The target was a DUF306 domain-containing protein from Sphingomonas pseudosanguinis, possibly a single domain of it. Its site consisted mainly of strands and adjoining loops.

Target sequence: MKCKLLLLCLLASCGSQEREVWTSVAMDGRRRSGFEIVTQDGQIVAGFDGCNRWAVSAQKDMINTELEECASDPLRAAYWALVRDGGAKPVRQERQLLLRRSGHQGIFIPKQ

Starting binder, a 121-residue nanobody: QVQLVESGGGLVQAGGSLRLSCTASGYTSRIAAMAWYRQAPGKERELVAAINRGGIANYADSVKGRFTISRDNTKNTVSLQMDSLKPEDTAVYYCNAARFRRGSYEFTTFWGQGTQVTVSS

Backbone model:
Amino acid sequence: MKCKLLLLCLLASCGSQEREVWTSVAMDGRRRSGFEIVTQDGQIVAGFDGCNRWAVSAQKDMINTELEECASDPLRAAYWALVRDGGAKPVRQERQLLLRRSGHQGIFIPKQ
Amino acid sequence: QVQLVESGGGLVQAGGSLRLSCTASGYTSRIAAMAWYRQAPGKERELVAAINRGGIANYADSVKGRFTISRDNTKNTVSLQMDSLKPEDTAVYYCNAARFRRGSYEFTTFWGQGTQVTVSS
Repeated sequence: MKCKLLLLCLLASCGSQEREVWTSVAMDGRRRSGFEIVTQDGQIVAGFDGCNRWAVSAQKDMINTELEECASDPLRAAYWALVRDGGAKPVRQERQLLLRRSGHQGIFIPKQ
Repeated sequence: QVQLVESGGGLVQAGGSLRLSCTASGYTSRIAAMAWYRQAPGKERELVAAINRGGIANYADSVKGRFTISRDNTKNTVSLQMDSLKPEDTAVYYCNAARFRRGSYEFTTFWGQGTQVTVSS
């Protein structure tokens, strides 16, 4: 269902479907917390790469992201491999959300 | 809390060029994207070009190859270079900025007051 026309022009539209926020528990087989993804209608629409928030624009034609300086984190590249360009198709298994793409994997749980 | 001020509009002959500029002031941290929209008389406002903080740009099909959006993050300024202008480009052009709401994945947006671009044949 299409989000109604608000003052939002570059943001992911607020839709009739609730957004769900997930936080990481593992990345590429290693315990890692602090990454986030946001899903809506089975699609990854926003997230947090441990440093910067990002979201798909309202027209879904670009990603809007913060650009704060980030501490080194070797798993940030794995995170982006899972979420960029429309992202991996999320697979829900019980209370977990699983992402796999391009040799990378992530396990997420609901953020409370 | 964010003020956007446009400049650079005016009257130009078809085939000519204009450069629009927009500067954000006030609370500008976490501005994630800036854009230009336009609205011609009797039409709805439409996206012309957008650019994120990292410099990735997107354009409406009707302006690809003729317009170039650029951003100076140190000055919180977005510019739109408009070349090969056509009478159909005549509109009020609006600057827009999107900032993440604190603690959230939602954006707040801000609009400028607009600058008139008129392309004569």

Every structure and binding outcome here came from computation, not from measurement. Numbering runs sequentially along each chain rather than by an antibody scheme. Each design was made from, and compared with, the best one so far, called the template.

At the start, the binder's CDR1 and CDR2 lay along target residues D61 to L67, while CDR3 reached across the strands carrying target E36, V38, A46, G47 and R53 to A55.

A32S+G103Y changed a CDR1 alanine that rested on target N64 and a CDR3 glycine that grazed target R53. Predicted binding held steady, and the template was kept. S32 added packing and a backbone hydrogen bond at target T65, while Y103 remained peripheral. The pose shifted and binder N58 lost target D61, so gains and losses may have cancelled.

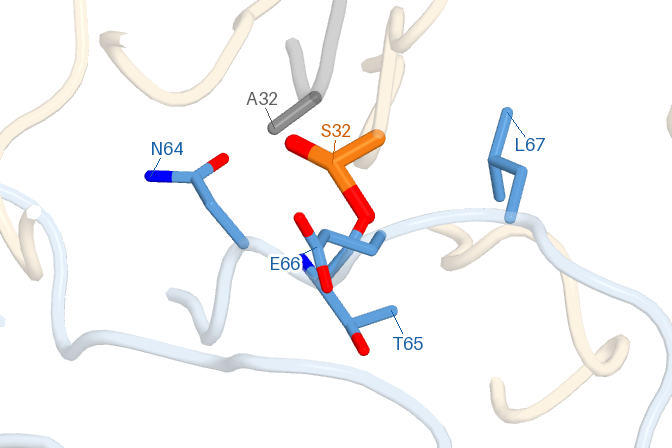
A32S beside target N64, T65, E66 and L67, with the old side chain gray, the new one orange and target residues blue. Throughout, dashed lines are the polar contacts of just the one model drawn; only those that persist from model to model count as bonds in the text.

A33S+Y105W replaced a CDR1 alanine touching target N64 and a CDR3 tyrosine that hydrogen-bonded to target E36 and lay against V38, A46, G47 and R53. Modelled binding was weaker than the template's. No reliable pose emerged. Tryptophan is bulkier and lacks the hydroxyl, a possible cause, though the two mutations were not separated.

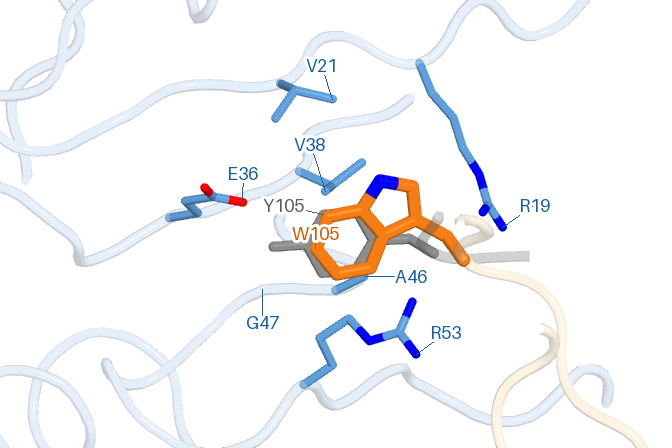
Y105W among target E36, V38, A46, G47 and R53.

N58D+Y105I altered the same tyrosine and a CDR2 asparagine that hydrogen-bonded to target D61. The computed effect was a reduction in binding. The binder could not be placed with confidence. An aspartate might have repelled target D61, and isoleucine could not supply the bond to target E36.

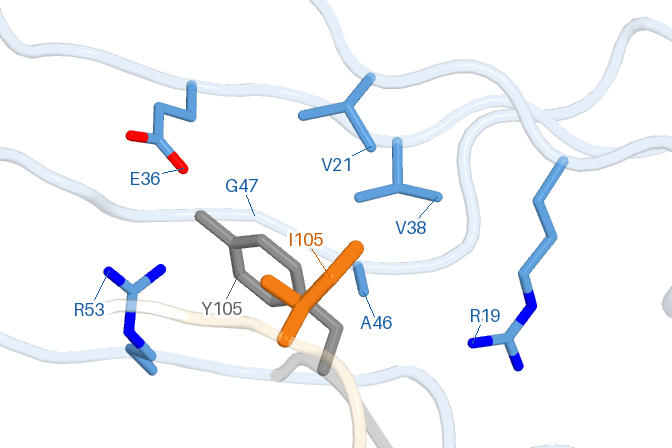
Y105I with target E36, V38, A46 and R53.

Tried F107L alone, at a CDR3 position that packed against target A55 and N64. Binding rose in the model, and this design became the template. L107 kept only target N64, while binder N52 lost its packing on target M62 and binder E106 its salt bridge to target R19. These losses did not explain the gain, although the smaller side chain may have fitted more easily.

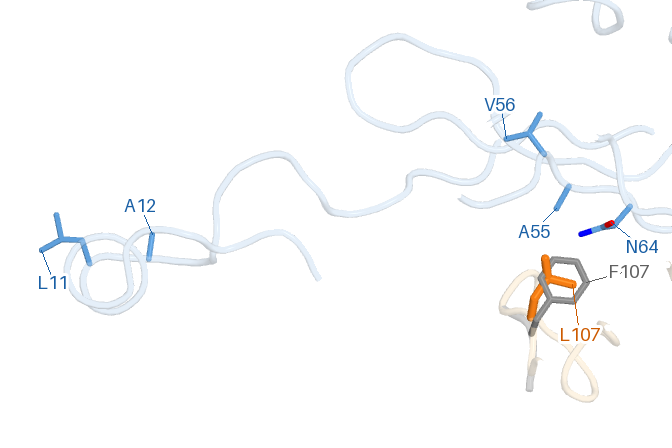
F107L near target A55, V56 and N64.

Y105I alone removed the tyrosine, which in this template hydrogen-bonded to the backbone of target F48 in addition to its earlier contacts. Predicted binding was far weaker than the template's, and no dependable pose remained. Here the loss belonged to one position. A branched aliphatic side chain probably could not replace a flat ring with a polar tip.

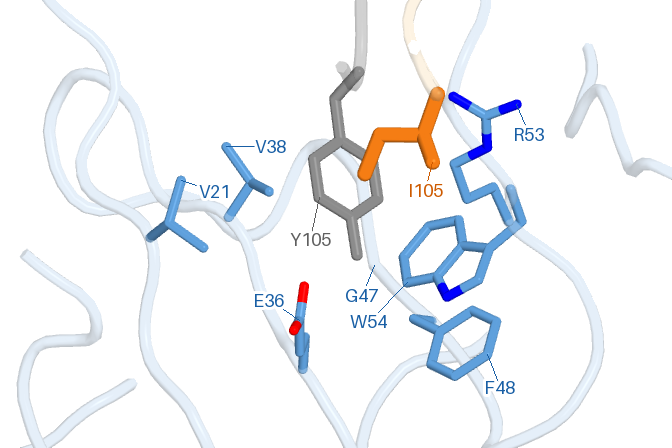
Y105I laid onto the earlier design's pose, beside target E36, V38, F48 and R53.

A50R+Y105G changed that tyrosine and a CDR2 alanine resting against target M62. The effect was a large reduction in computed binding. The complex was too uncertain to read for contacts. Glycine offered no side chain for packing, and arginine may have brought an unwelcome charge to the methionine.

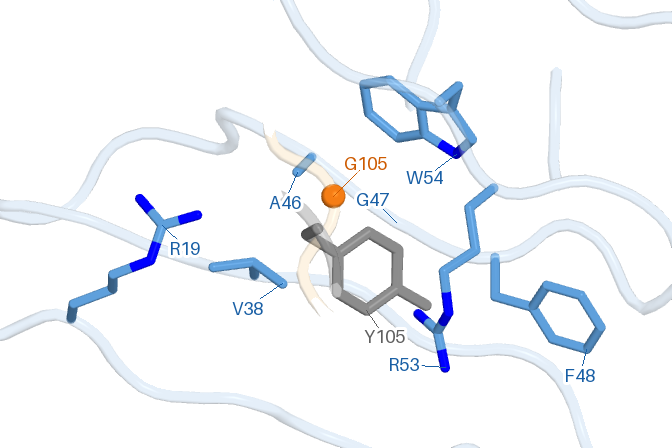
Y105G with target V38, A46, G47, F48 and R53.

Tried A32H+E106W, where A32 touched target N64 and T65, and E106 in CDR3 only brushed target R19. Predicted binding dropped sharply. With no trustworthy pose, crowding by either larger side chain or loss of the charge near target R19 remained guesses.

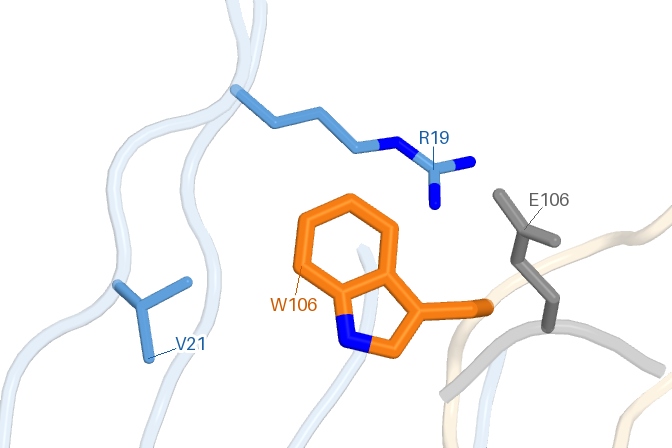
E106W beside target R19 and V21.

A32Y+A50W enlarged two alanines, the first against target N64 and T65, the second against target M62. Modelled binding was on par with the template, which stayed. Y32 lay on target T65 and E66, and W50 still met M62. Both positions apparently had room for an aromatic ring, with no net benefit from the pair.

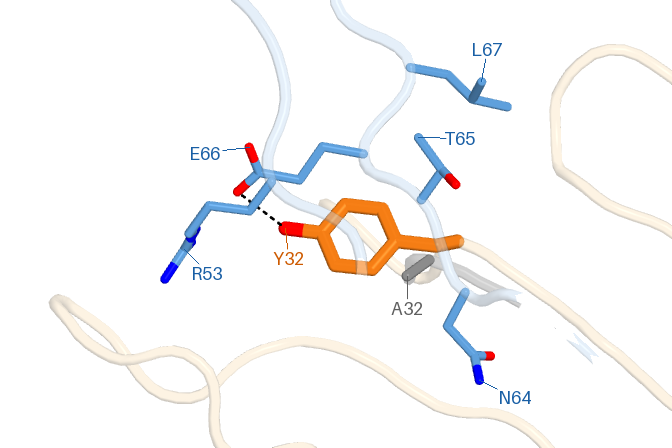
A32Y near target N64, T65, E66 and L67.

A33P+Y105A replaced the alanine on target N64 and the tyrosine bonded to target E36 and F48. The predicted effect was a steep loss of binding, with no settled placement. Alanine lacked both ring and hydroxyl, and proline, having no backbone NH, may also have disturbed CDR1.

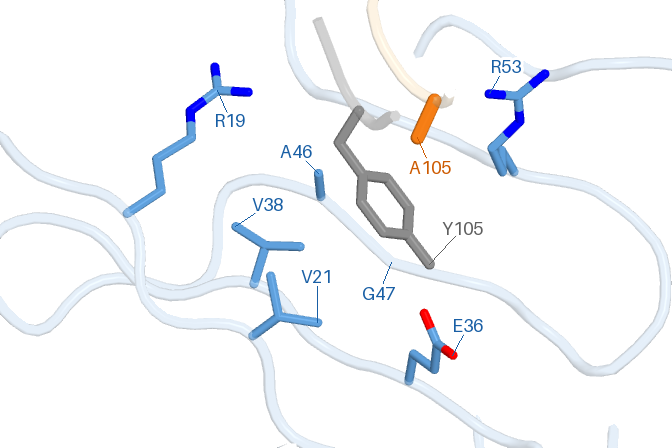
Y105A overlaid on the earlier design's pose, with target E36, V38, A46 and R53.

Tried R30I+Y105N, changing a CDR1 arginine in glancing contact with target E68 along with the same tyrosine. Binding fell heavily in the model, and the pose was unresolved. Asparagine can form hydrogen bonds, but was probably too short to span the tyrosine's patch.

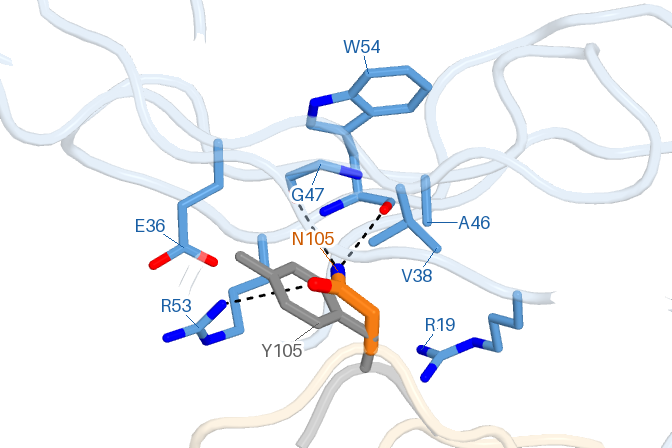
Y105N among target E36, V38, G47 and R53.

N58L+F100Y altered N58, by then only skimming target D61, and a CDR3 phenylalanine seated against target R53, W54, A55 and E66. Computed binding was far weaker than the template's. No credible pose was found. The added hydroxyl may not have fitted that seat, but leucine beside an acidic residue could also have contributed.

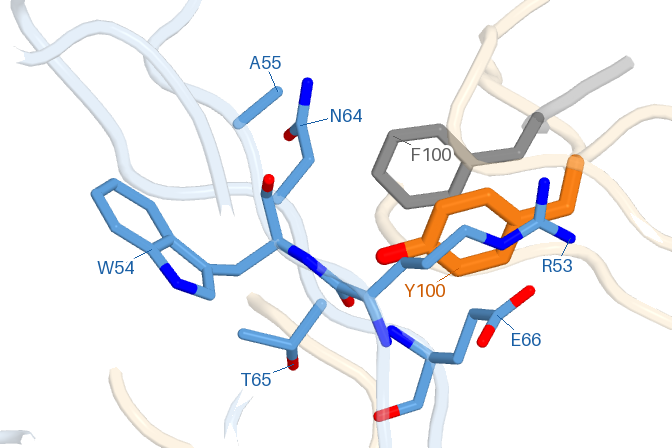
F100Y laid onto the earlier design's pose, beside target R53, W54, A55 and E66.

G54A+Y105L changed a CDR2 glycine that grazed target L67 and the tyrosine reaching target E36. The effect was a large reduction in predicted binding, and new contacts could not be assigned. As with isoleucine, aliphatic bulk seemed a poor substitute for tyrosine, although the share due to G54A was unknown.

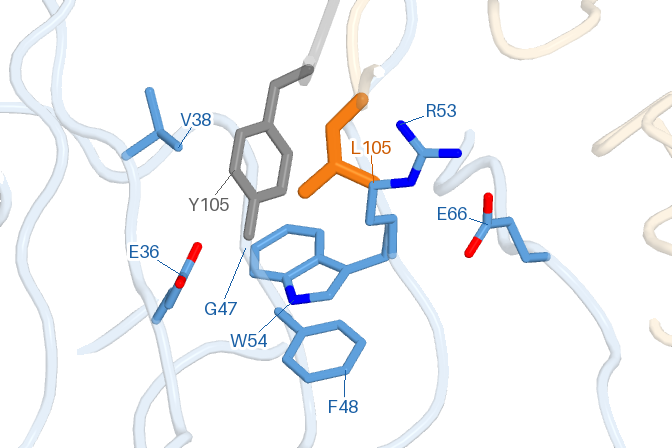
Y105L overlaid on the earlier design's pose, with target E36, V38, F48 and R53.

Tried N52F+R101Q. In CDR2, N52 lightly touched target I63, and in CDR3 the backbone of R101 hydrogen-bonded to target R53. Modelled binding dropped, and the binder's placement became uncertain. Glutamine could in principle keep a backbone bond, so the ring's bulk or the lost charge seemed likelier causes.

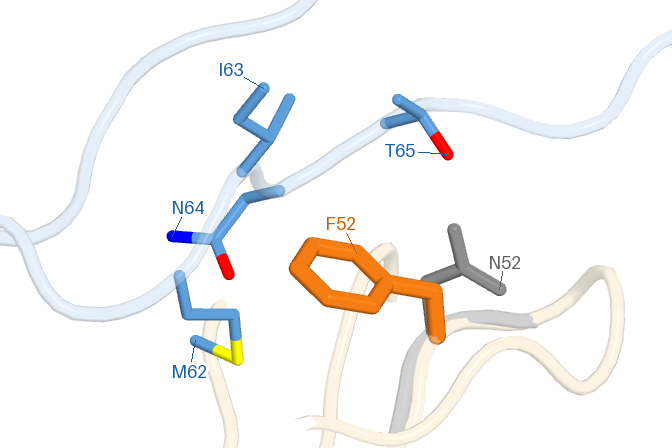
N52F laid onto the earlier design's pose, near target M62, I63, N64 and T65.

N58K+F100S replaced the asparagine at the edge of target D61 and the ring on target R53, W54, A55 and E66. Predicted binding was weaker than the template's. K58 hardly engaged target D61, and S100 touched only target T65. In a shifted pose, binder A50 left target M62, and binder R101 and S104 lost their backbone bonds to target R53. The phenylalanine may therefore have helped hold CDR3 in place.

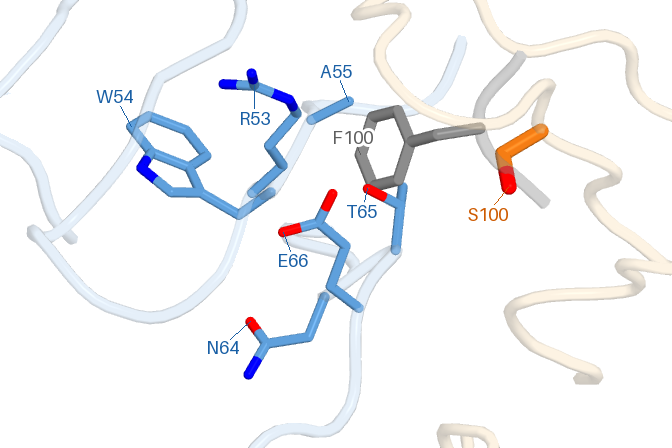
F100S with target R53, W54, A55, T65 and E66.

N52I+G103D changed two residues with only marginal contacts, to target I63 and R53 respectively. The computed effect was a large improvement, and both mutations entered the template. I52 brushed target M62, I63 and L67, while D103 only grazed target R53. Binder A33 gained a main-chain hydrogen bond with target T65, binder A32 reached target E66, and framework Y37 met target D61, although binder R53 left target L67. Isoleucine may have suited its nonpolar neighbours, and aspartate the nearby positive charge, but neither was tested alone.

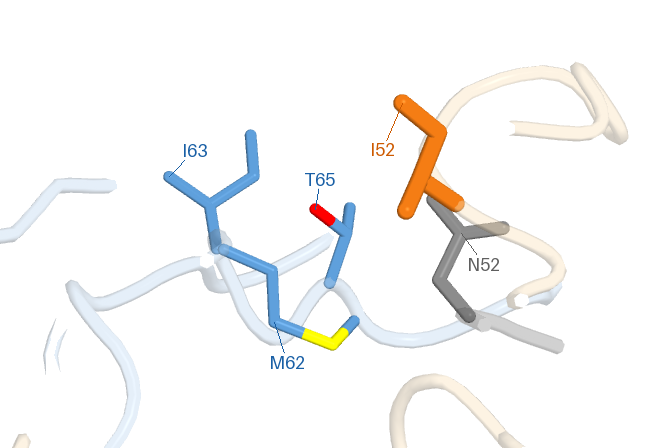
N52I beside target M62, I63 and T65.

Tried Y105A+L107T. Y105 held its usual packing, its bond to target E36 and a backbone bond to target R19, while L107 lay on target A55 and N64. Predicted binding fell steeply, leaving no reliable pose. Shrinking both side chains probably stripped packing from two parts of CDR3.

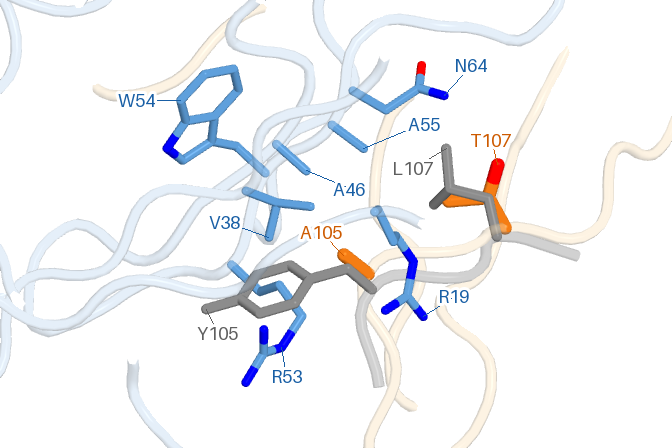
Y105A+L107T with target V38, A46, R53, A55 and N64.

A33S+A57T changed the alanine that touched target N64 and paired with the backbone of T65, plus a CDR2 alanine without lasting target contact. Modelled binding was stronger than the template's, and both mutations were carried forward. S33 kept those contacts and added hydrogen bonds to the backbone of target I63 and T65, while T57 stayed off the interface. The backbones of binder R30, I31 and I52 gained bonds to target E68, L67 and T65 respectively, and binder Y37 lost one to target Q59. The contacts pointed to the small hydroxyl of S33, though it was not isolated. Its earlier poor showing may have reflected its partner, Y105W, or the different template.

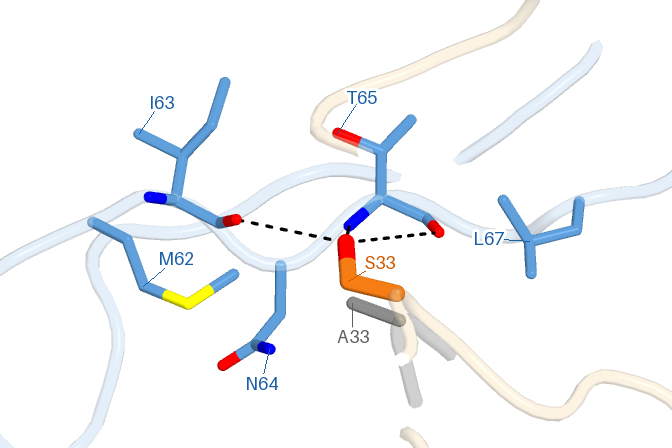
A33S beside target I63, N64 and T65.

R101Q+Y105W replaced the arginine whose backbone bonded to target R53 and the tyrosine spanning target E36, V38, A46, G47 and R53. The effect was a large reduction in predicted binding. Q101 kept its backbone bond. W105 still covered target V38, A46 and G47 but lost E36 and R53, and CDR1 lost bonds to target I63, L67 and E68. This suggested that an aromatic ring alone was insufficient, although R101Q may have shared the blame.

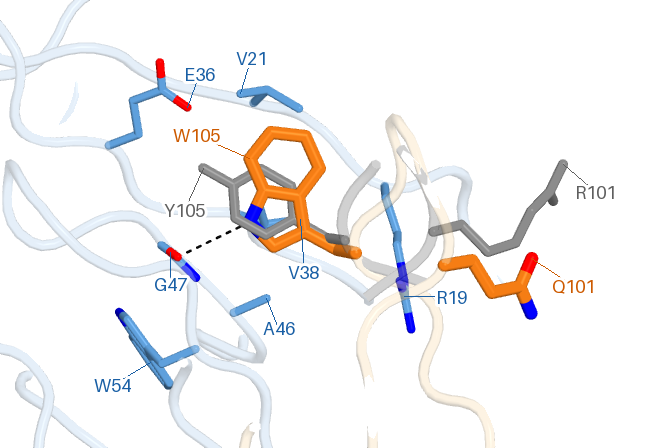
R101Q+Y105W with target E36, V38, A46, G47 and W54.

Tried F100E+E106Y, replacing the ring on target R53, W54, A55 and E66 and a glutamate with no persistent contact. Computed binding dropped sharply, and the pose could not be trusted. E100 would have given up aromatic packing and brought a like charge near target E66, a plausible but unisolated cause.

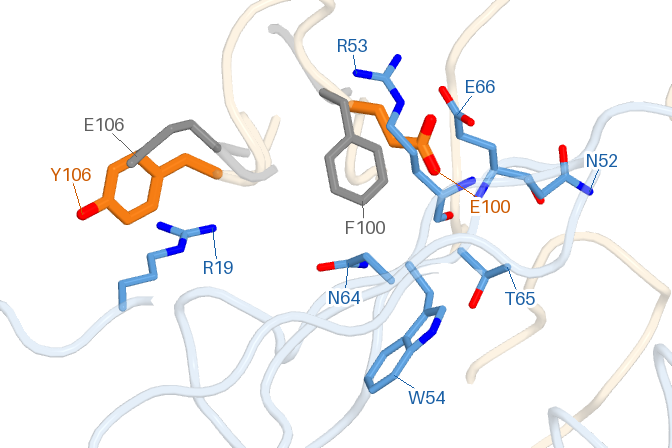
F100E+E106Y laid onto the earlier design's pose, with target R19, R53, W54 and E66.

The best design overall was A33S+N52I+A57T+G103D+F107L. It had a confidently modelled interface and was predicted to bind far better than the start.

Final sequence: QVQLVESGGGLVQAGGSLRLSCTASGYTSRIASMAWYRQAPGKERELVAAIIRGGITNYADSVKGRFTISRDNTKNTVSLQMDSLKPEDTAVYYCNAARFRRDSYELTTFWGQGTQVTVSS

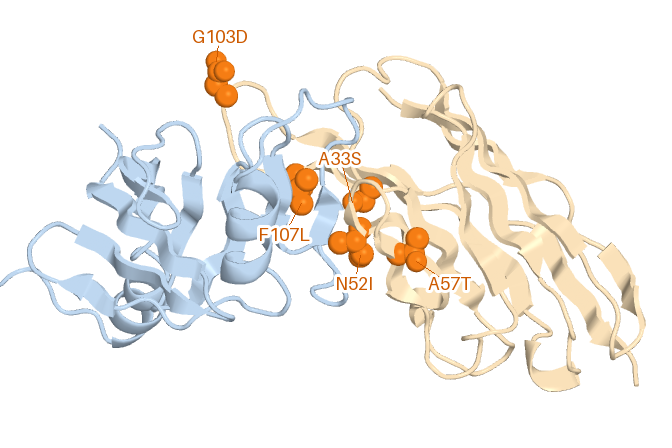
The whole final complex, with the target pale blue, the binder pale orange and side chains that differ from the start as orange spheres.

On the target's strands, the predictions favored two aromatic residues in CDR3. Binder Y105 had the clearest support, with a ring over target V38, A46, G47 and R53 and a hydroxyl for E36. Binder F100 covered target R53 to A55 and E66, though it was only ever changed alongside another residue. The backbones of binder R101 and S104 held target R53, and leucine was preferred to phenylalanine at binder position 107.

Along target D61 to E68, the predictions favored hydrogen bonds involving the backbone, with a small polar serine at binder position 33 and an aliphatic isoleucine at 52. These arrived with T57 and D103 respectively, so the credit stayed with the pairs. Binder positions 32 and 50 tolerated large rings without gain. The changes to avoid were replacements of binder Y105 or F100, even by another aromatic residue, since every design containing one was predicted to bind more weakly.